# Designing an antibody Fv against integration host factor subunit beta

The target is integration host factor subunit beta from Alphaproteobacteria.

Target sequence: MEKNVNKFDIIKILSKKKGLTEKDSKIIIATIIDEITQALRFGDRVEFRGFGVFYVKKREERTARNPKTGEKIVTDKKNIPYFKMSKILYEYINQ

Starting VH and VL, each numbered sequentially: VH: EVQLVESGGGLVQPGGSLRLSCAASEFTFSDYNMSWVRQAPGKGLEWVSVILRNDSDYYADSVKGRFTISRDNSKNTLYLQMNSLRAEDTGVYYCARFDRRRYDYWGQGTLVTVSS VL: DIQMTQSPSSLSASVGDRVTITCQASQDIGKYLNWYQQKPGKAPKLLIFDASTLHTGVPSRFSASGSGTDFTFTISSLQPEDIATYYCHQVYTVVQTFGQGTRLEIK

Predicted starting complex, target first:
């Protein structure tokens, strides 16, 4: 089992490196995540040059069949979030 | 400069239908969300509908089921199909570009009058 | 739907006055609020977005603040060309809402 880096770990690192309270660092990280989330909610792209792009694609409404009954099922439309890494990020993590 | 030009307004009887168009130019139309916002005579702004760049569409409760927003990216044109029109749908209909959660460009508006 | 209530519905002020308009949301909308100006017979014009950020080309006499449910829009020194109706606009949800508007007149 490897240990995951979570939001709380990043908050502590930010606090230590920048001399901020954990409360202030939590607000900063939460604001960044919220801005990304709200942009995606409205179909906007979020680009961090040198890192990557957050964006959404719409999954089309589809007709499928229940494998047990053969009945037609209409799957609903959804906005699916994606991340596309920059070339710089890809090269950096493979050095 | 971004330009939005609405057309298709006019006089229609209650229960009738009308299709509004908004011709867009001077920007990459397919990259932006687009909206319709209306204003009854002497009244405030009322949000009507938005279509996101991925074609997800959303509606005000007052028009849901009667109005359909759509776009044709090949023609740089936004549409509003209005069915089952009511007197309370009377007003000026604005086409607006919805970028980064704000309306940065608006058309001149087109008047829709629903009256017997 | 999120309801947006502006106060006052109308006001009159003299040139040079400080003017304040408020907007109250029915729930916490963070900073996801815009302000628009609409002059008679014209389309609306964006003034302020993200609760407090001036749109490009907007005069510095316009300002705004707030977050959550309570928002304030201010004209620091009223000019004759500021005769208009002002609207707040919530963009927290994709189903959007305008305030009812505040009509500003100059004495």
């Amino acid at each position: 089992m490897e240990k995951n880096v979570n939001k709380f770990d990043i908050i502590k690192i930010l606090s230590k490196k920048k001399g901020l309270t954990e409360k202030d660092s939590k607000i900063i990280i939460a604001t960044i995540i919220d801005e990304i989330t709200q942009a995606l909610r409205f179909g906007d792209r979020v680009e961090f040059r040198g890192f990557g792009v957050f964006y959404v694609k719409k999954r089309e409404e589809r007709t499928a069949r229940n494998p047990k009954t053969g009945e037609k099922i209409v799957t609903d439309k959804k906005n699916i979030p994606y991340f596309k890494m920059s070339k710089i990020l890809y090269e950096y993590i493979n050095q | 400069e971004v330009q939005l030009v609405e057309s298709g307004g006019g006089l229609v009887q209650p229960g009738g239908s009308l299709r509004l168009s908004c011709a867009a130019s001077e920007f990459t139309f397919s990259d932006y969300n687009m909206s319709w916002v209306r204003q009854a005579p002497g009244k405030g702004l009322e949000w009507v509908s938005v279509i996101l760049r991925n074609d997800s569409d959303y509606y005000a409760d007052s028009v849901k089921g009667r109005f359909t927003i759509s776009r044709d990216n090949s023609k740089n044109t936004l549409y509003l199909q209005m069915n089952s029109l009511r007197a309370e749908d009377t007003g000026v209909y604005y086409c607006a570009r919805f970028d980064r959660r704000r309306y940065d460009y608006w058309g001149q508006g087109t008047l829709v009058t629903v009256s017997s | 739907d999120i309801q947006m209530t502006q106060s006052p519905s109308s006001l009159s002020a003299s040139v040079g006055d400080r003017v304040t308009i408020t907007c109250q949301a029915s729930q916490d909308i963070g900073k996801y609020l815009n302000w628009y100006q609409q002059k008679p017979g014209k389309a609306p014009k964006l003034l302020i977005f993200d609760a407090s950020t001036l749109h490009t080309g907007v005069p510095s006499r316009f300002s705004a603040s707030g977050s959550g449910t309570d928002f304030t829009f201010t004209i620091s020194s009223l000019q004759p060309e500021d005769i208009a109706t002002y609207y707040c606009h919530q963009v927290y949800t994709v189903v959007q809402t305008f305030g009812q508007g505040t009509r500003l007149e100059i004495k």

All structures and binding outcomes here are computed predictions, with no affinity measurements behind them.

## Design 1

Problem: VH S56, in CDR-H2, hydrogen-bonds to target N79. Hypothetically, would changing S to D at position 56 make binding worse or better?

Solution: Worse, by prediction, so the starting design remains the parent. No reliable pose emerges, leaving the cause unclear.

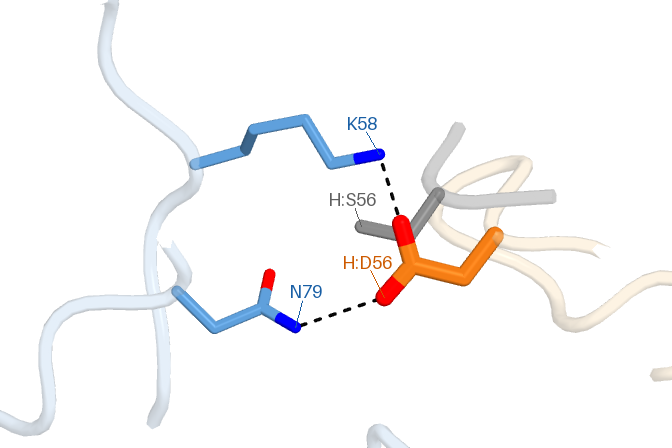
VH S to D at position 56 near target K58 and N79, with the old side chain gray, the new one orange and target residues blue. Dashes in these pictures mark polar contacts in a single prediction; the text follows the consensus of the predictions, so the two can differ.

## Design 2

Problem: Consider R to Y at VH position 101, in CDR-H3. The arginine forms a salt bridge with target E35 and lies against Q38 and F42. Does the change raise, lower or preserve predicted binding?

Solution: It raises it, and this becomes the parent. Tyrosine keeps the packing and hydrogen-bonds to the backbone of target A39; its ring probably suits this helical surface. Elsewhere, VH D57 pairs with target K77 and VL V91 bonds to target Q38, while VH N33 and VL Y32 lose hydrogen bonds to target F42 and D34, respectively.

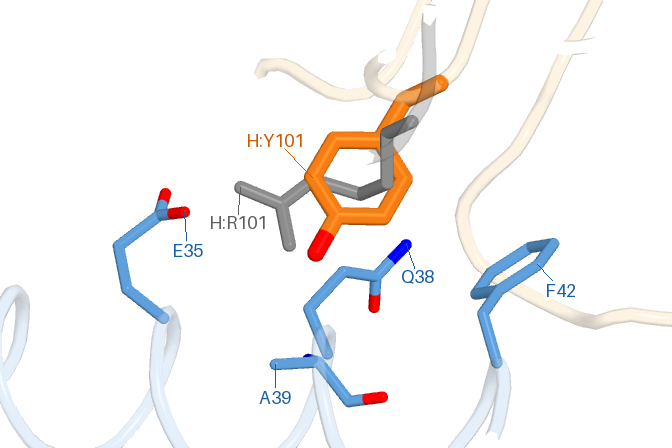
VH R to Y at position 101, with target E35, Q38, A39 and F42.

## Design 3

Problem: VL Y32, in CDR-L1, hydrogen-bonds to target E35 and rests on Q38. Would swapping the parent for a variant with Y to D at position 32 improve our hit?

Solution: No, it is a large predicted setback, and the parent stays. The pose is uncertain, but aspartate plausibly hurts by removing the ring and bringing negative charge near target D34 and E35.

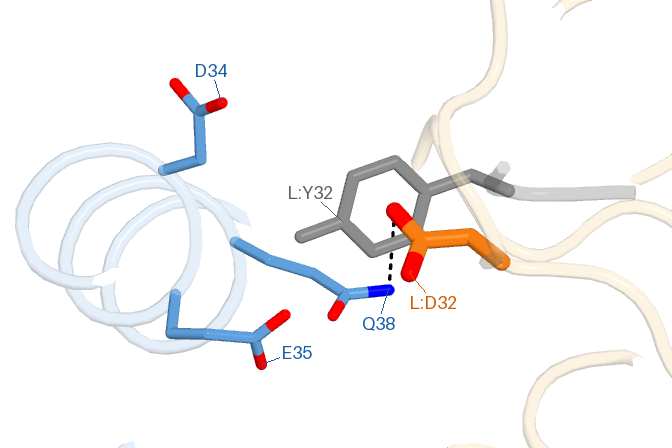
VL Y to D at position 32, with target D34, E35 and Q38.

## Design 4

Problem: VH D55, in CDR-H2, only grazes target K58. Assume D to N at position 55 is introduced. Is binding predicted to drop?

Solution: No, it is predicted to stay level, and the parent is kept. Asparagine makes the same glancing contact, suggesting the charge contributes little here.

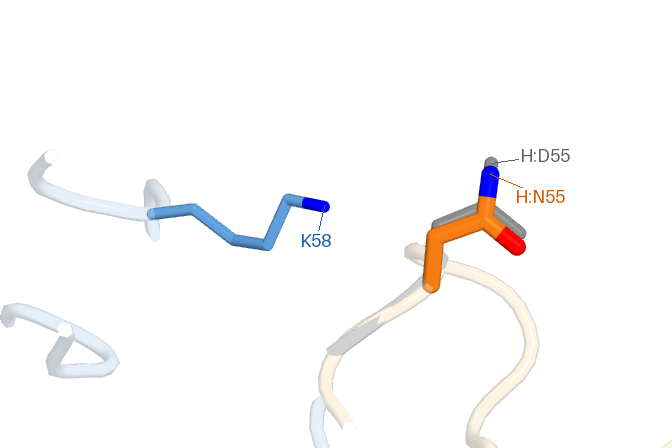
VH D to N at position 55, with target K58.

## Design 5

Problem: VH F98, in CDR-H3, packs against target F42. With F to S at position 98, does the variant bind more tightly than the parent?

Solution: No, modelled binding is weaker, so the change is dropped. Serine makes no lasting target contact and is probably too small and polar to cover the target's ring.

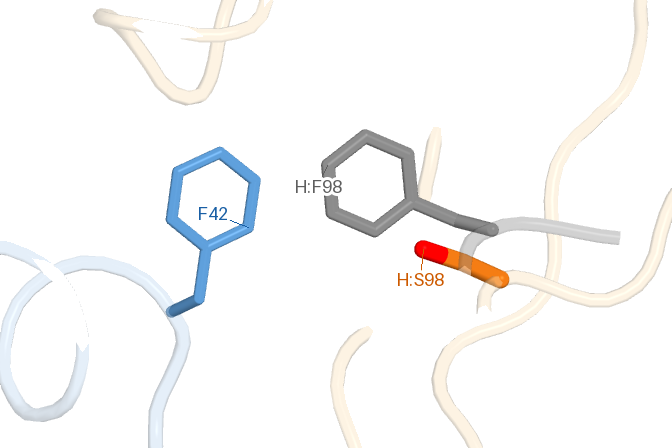
VH F to S at position 98, with target F42.

## Design 6

Problem: VH L52, in CDR-H2, and VH F98 both press on target F42. Would L to I at position 52 with F to V at position 98 make binding worse or better?

Solution: Far worse, by prediction, and the parent stands. No dependable pose results. Both replacements branch close to the backbone and may fit poorly, but their effects cannot be separated.

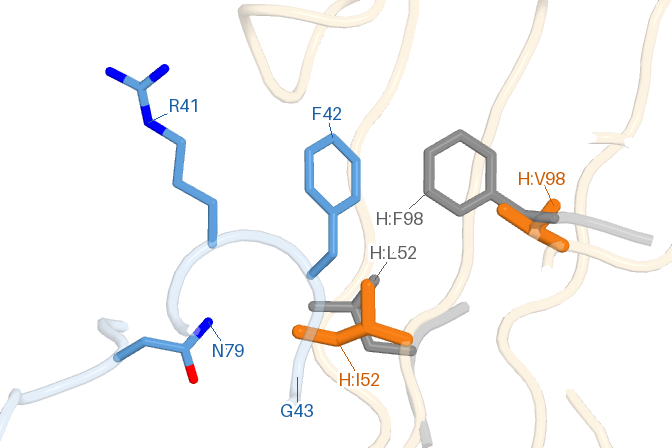
VH L to I at position 52 and F to V at position 98, with target R41, F42, G43 and N79.

## Design 7

Problem: Consider L to W at VH position 52 alone, where leucine meets target F42. Does it raise, lower or preserve predicted binding?

Solution: It lowers it sharply, so leucine stays. The complex cannot be modelled with confidence. Tryptophan is also hydrophobic, so this spot probably demands a particular shape.

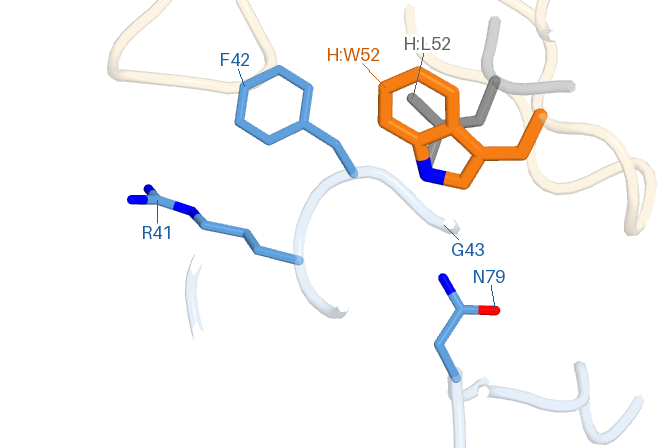
VH L to W at position 52, with target R41, F42, G43 and N79.

## Design 8

Problem: VH L52 contacts target F42, and VL Y32 contacts target E35 and Q38. Would L to I at VH position 52 plus Y to N at VL position 32 improve our hit?

Solution: No, this is a major predicted setback, and neither change is kept. There is no trustworthy pose. Altered branching, loss of the aromatic ring or both could be responsible.

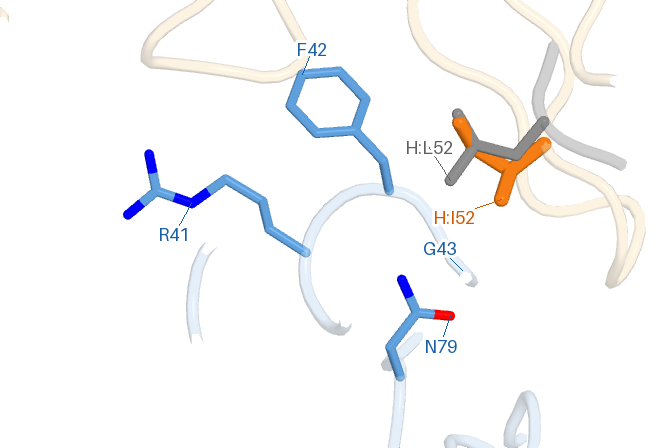
VH L to I at position 52, with target R41, F42, G43 and N79.

## Design 9

Problem: In CDR-H2, VH L52 sits against target F42, and VH D57 forms a salt bridge with target K77. Assume L to Y at position 52 and D to E at position 57. Is binding predicted to drop?

Solution: Yes, steeply, and the parent remains. The pose is unresolved. A misfit at position 52 would match the earlier designs, though the longer glutamate may also contribute.

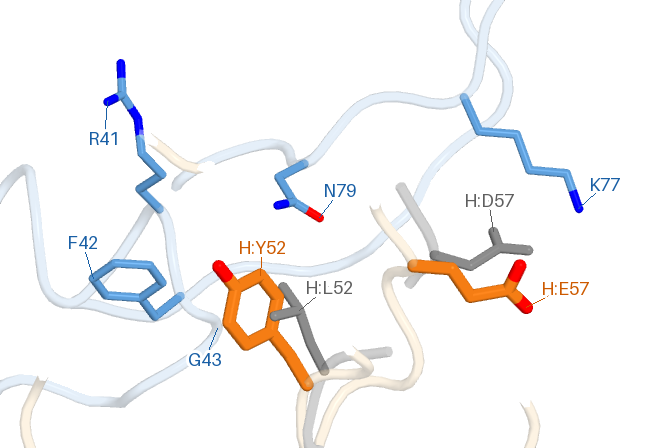
VH L to Y at position 52 and D to E at position 57, with target R41, F42, G43, K77 and N79.

## Design 10

Problem: VL G30, in CDR-L1, has no stable target contact, while VL V94, in CDR-L3, lies against target R41 and F42. With G to I at position 30 and V to P at position 94, does the variant bind more tightly?

Solution: Yes, it is predicted to bind more tightly and becomes the parent. Isoleucine reaches target D34, and proline keeps valine's contacts. VL Y32 gains a hydrogen bond to the target D34 backbone, while VL Y92 loses its backbone bond to target Q38. Added packing or a stiffer loop could explain the gain; neither change is tested alone.

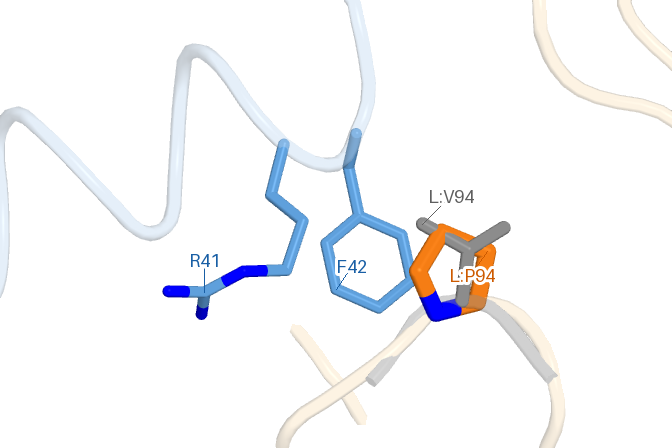
VL V to P at position 94, with target R41 and F42.

## Design 11

Problem: VH F29, in CDR-H1, makes no consistent target contact, and VH S56 now just brushes target K58 and N79. Would F to V at position 29 with S to D at position 56 make binding worse or better?

Solution: Better, by prediction, giving a new parent. V29 stays off the target, while D56 packs against target K58 and forms a salt bridge with it. VL K31 also pairs with target E35, although VH N54 and Y58 lose hydrogen bonds to target K58 and N79, respectively.

The same aspartate fares worse in design 1, so its value seems to depend on the other changes. Serine's weaker contact here may make it cheaper to replace, but V29 could also contribute.

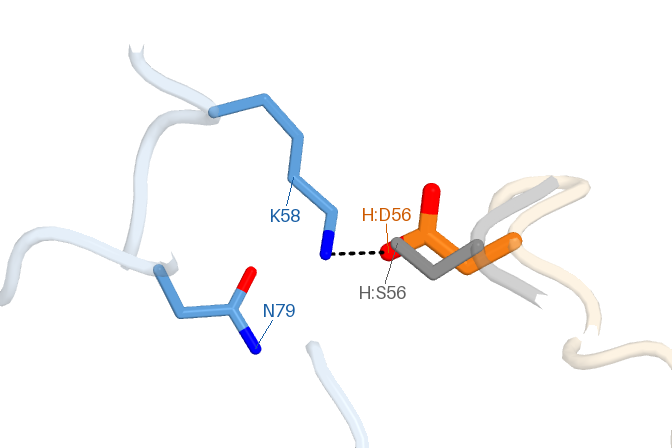
VH S to D at position 56, with target K58 and N79.

## Design 12

Problem: Consider Y to W at VL position 32. The tyrosine packs against target E35 and Q38 and hydrogen-bonds to E35 and the D34 backbone. Does this raise, lower or preserve predicted binding?

Solution: It preserves it, and the parent is retained. Tryptophan keeps the packing without either hydrogen bond, suggesting that an aromatic face matters more than the hydroxyl.

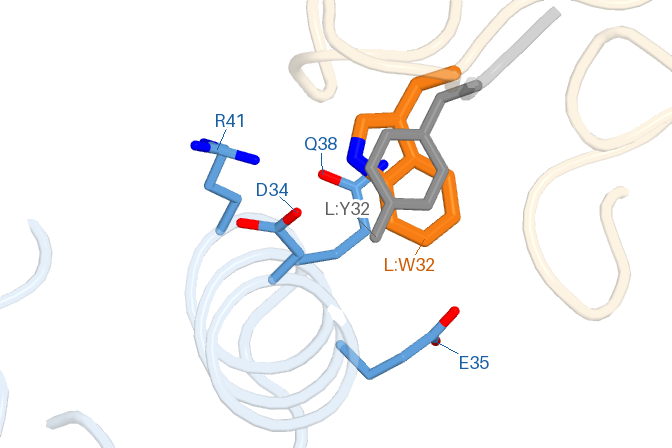
VL Y to W at position 32, with target D34, E35, Q38 and R41.

## Design 13

Problem: VH F98 touches target F42, and VL Y32 touches target D34, E35 and Q38. Would F to L at VH position 98 plus Y to W at VL position 32 improve our hit?

Solution: No, the predicted move is lateral, so the parent stays. W32 again rests on target E35 and Q38. L98 scarcely reaches target F42, but VL V91 now packs there, perhaps compensating.

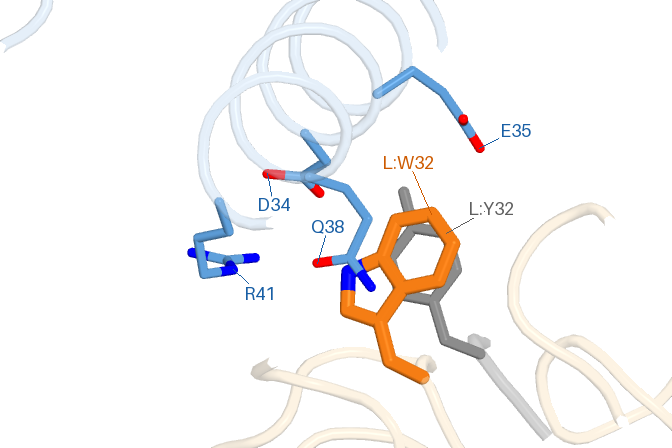
VL Y to W at position 32, with target D34, E35, Q38 and R41.

## Design 14

Problem: Assume two VL changes: Y to W at position 32, which contacts target D34, E35 and Q38, and S to T at position 52, a CDR-L2 site without steady target contact. Is binding predicted to drop?

Solution: No, it is predicted to hold level, and neither is adopted. W32 preserves the packing, while T52 stays clear of the target.

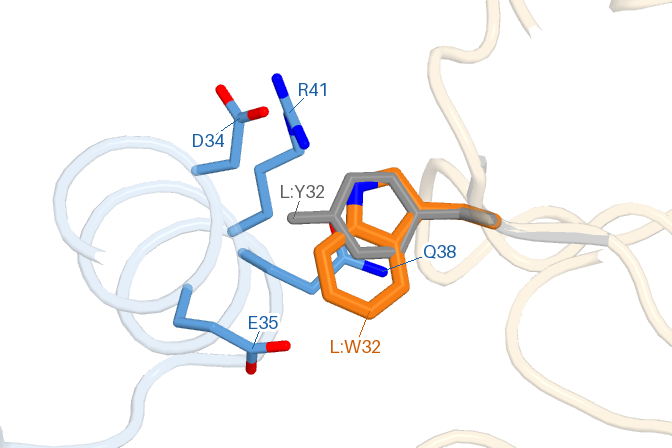
VL Y to W at position 32, with the old binder overlaid on the new pose beside target D34, E35, Q38 and R41.

## Design 15

Problem: VL S52 does not engage the target. With only S to T at position 52, does the variant bind more tightly?

Solution: No, computed binding is essentially unchanged, as is the parent. Threonine's extra methyl group apparently has nothing on the target to touch.

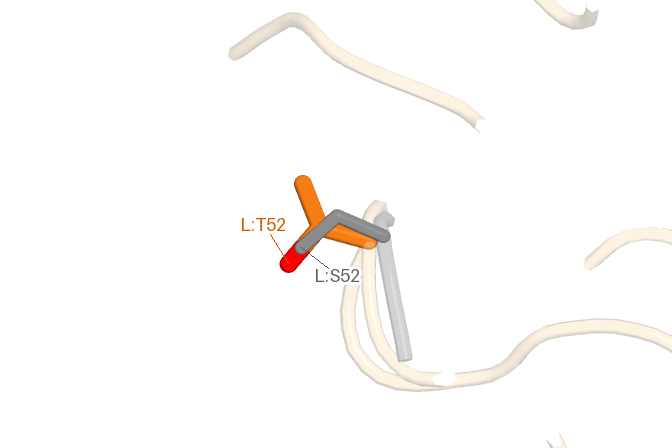
VL S to T at position 52, with no target residue near enough to draw.

## Design 16

Problem: VH F98 lies against target F42. Would F to L at position 98 alone make binding worse or better?

Solution: Neither, by prediction, so phenylalanine stays. Leucine makes only faint contact, and VL V91 again packs against target F42. Unlike serine, leucine may keep this site hydrophobic enough.

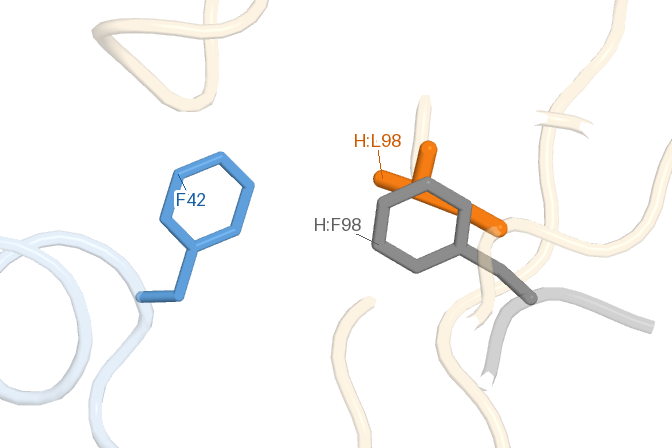
VH F to L at position 98, with target F42.

## The final design and what the target favors

Design 11 is the best overall: VH: EVQLVESGGGLVQPGGSLRLSCAASEFTVSDYNMSWVRQAPGKGLEWVSVILRNDDDYYADSVKGRFTISRDNSKNTLYLQMNSLRAEDTGVYYCARFDRYRYDYWGQGTLVTVSS VL: DIQMTQSPSSLSASVGDRVTITCQASQDIIKYLNWYQQKPGKAPKLLIFDASTLHTGVPSRFSASGSGTDFTFTISSLQPEDIATYYCHQVYTPVQTFGQGTRLEIK

It carries VH V29, D56 and Y101, and VL I30 and P94. Its predicted binding is far better than the starting design's, with moderate confidence in the interface.

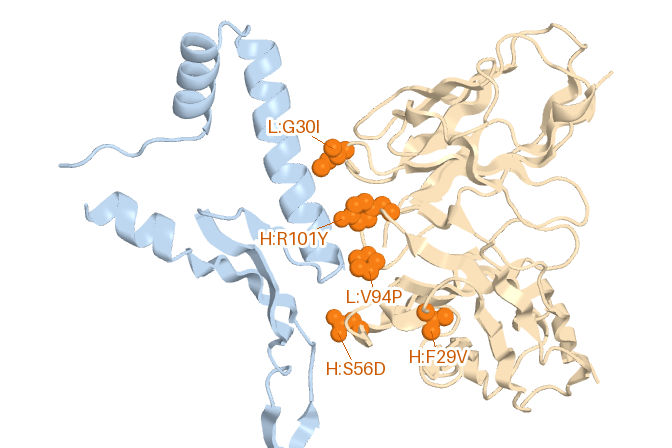
The final complex, with the target pale blue, the binder pale orange and changed side chains as orange spheres.

The predictions favor hydrophobic side chains around target F42: leucine at VH 52, phenylalanine or leucine at VH 98, and tyrosine at VH 101, which also covers target Q38. VL P94 and Y92 contact the neighboring target R41. Against target E35 and Q38, they favor tyrosine or tryptophan at VL 32, with VL I30 packing nearby on target D34.

Opposite charges complete the modelled interface. VH R53, D56 and D57 pair with target D44, K58 and K77, respectively, and VL K31 with target E35, though D56 is favored only alongside other changes.

The predictions argue against serine at VH 98, aspartate at VL 32 and replacing VH L52, although only tryptophan is tested there alone. Conservative changes at VH 55 and VL 52 offer no predicted gain.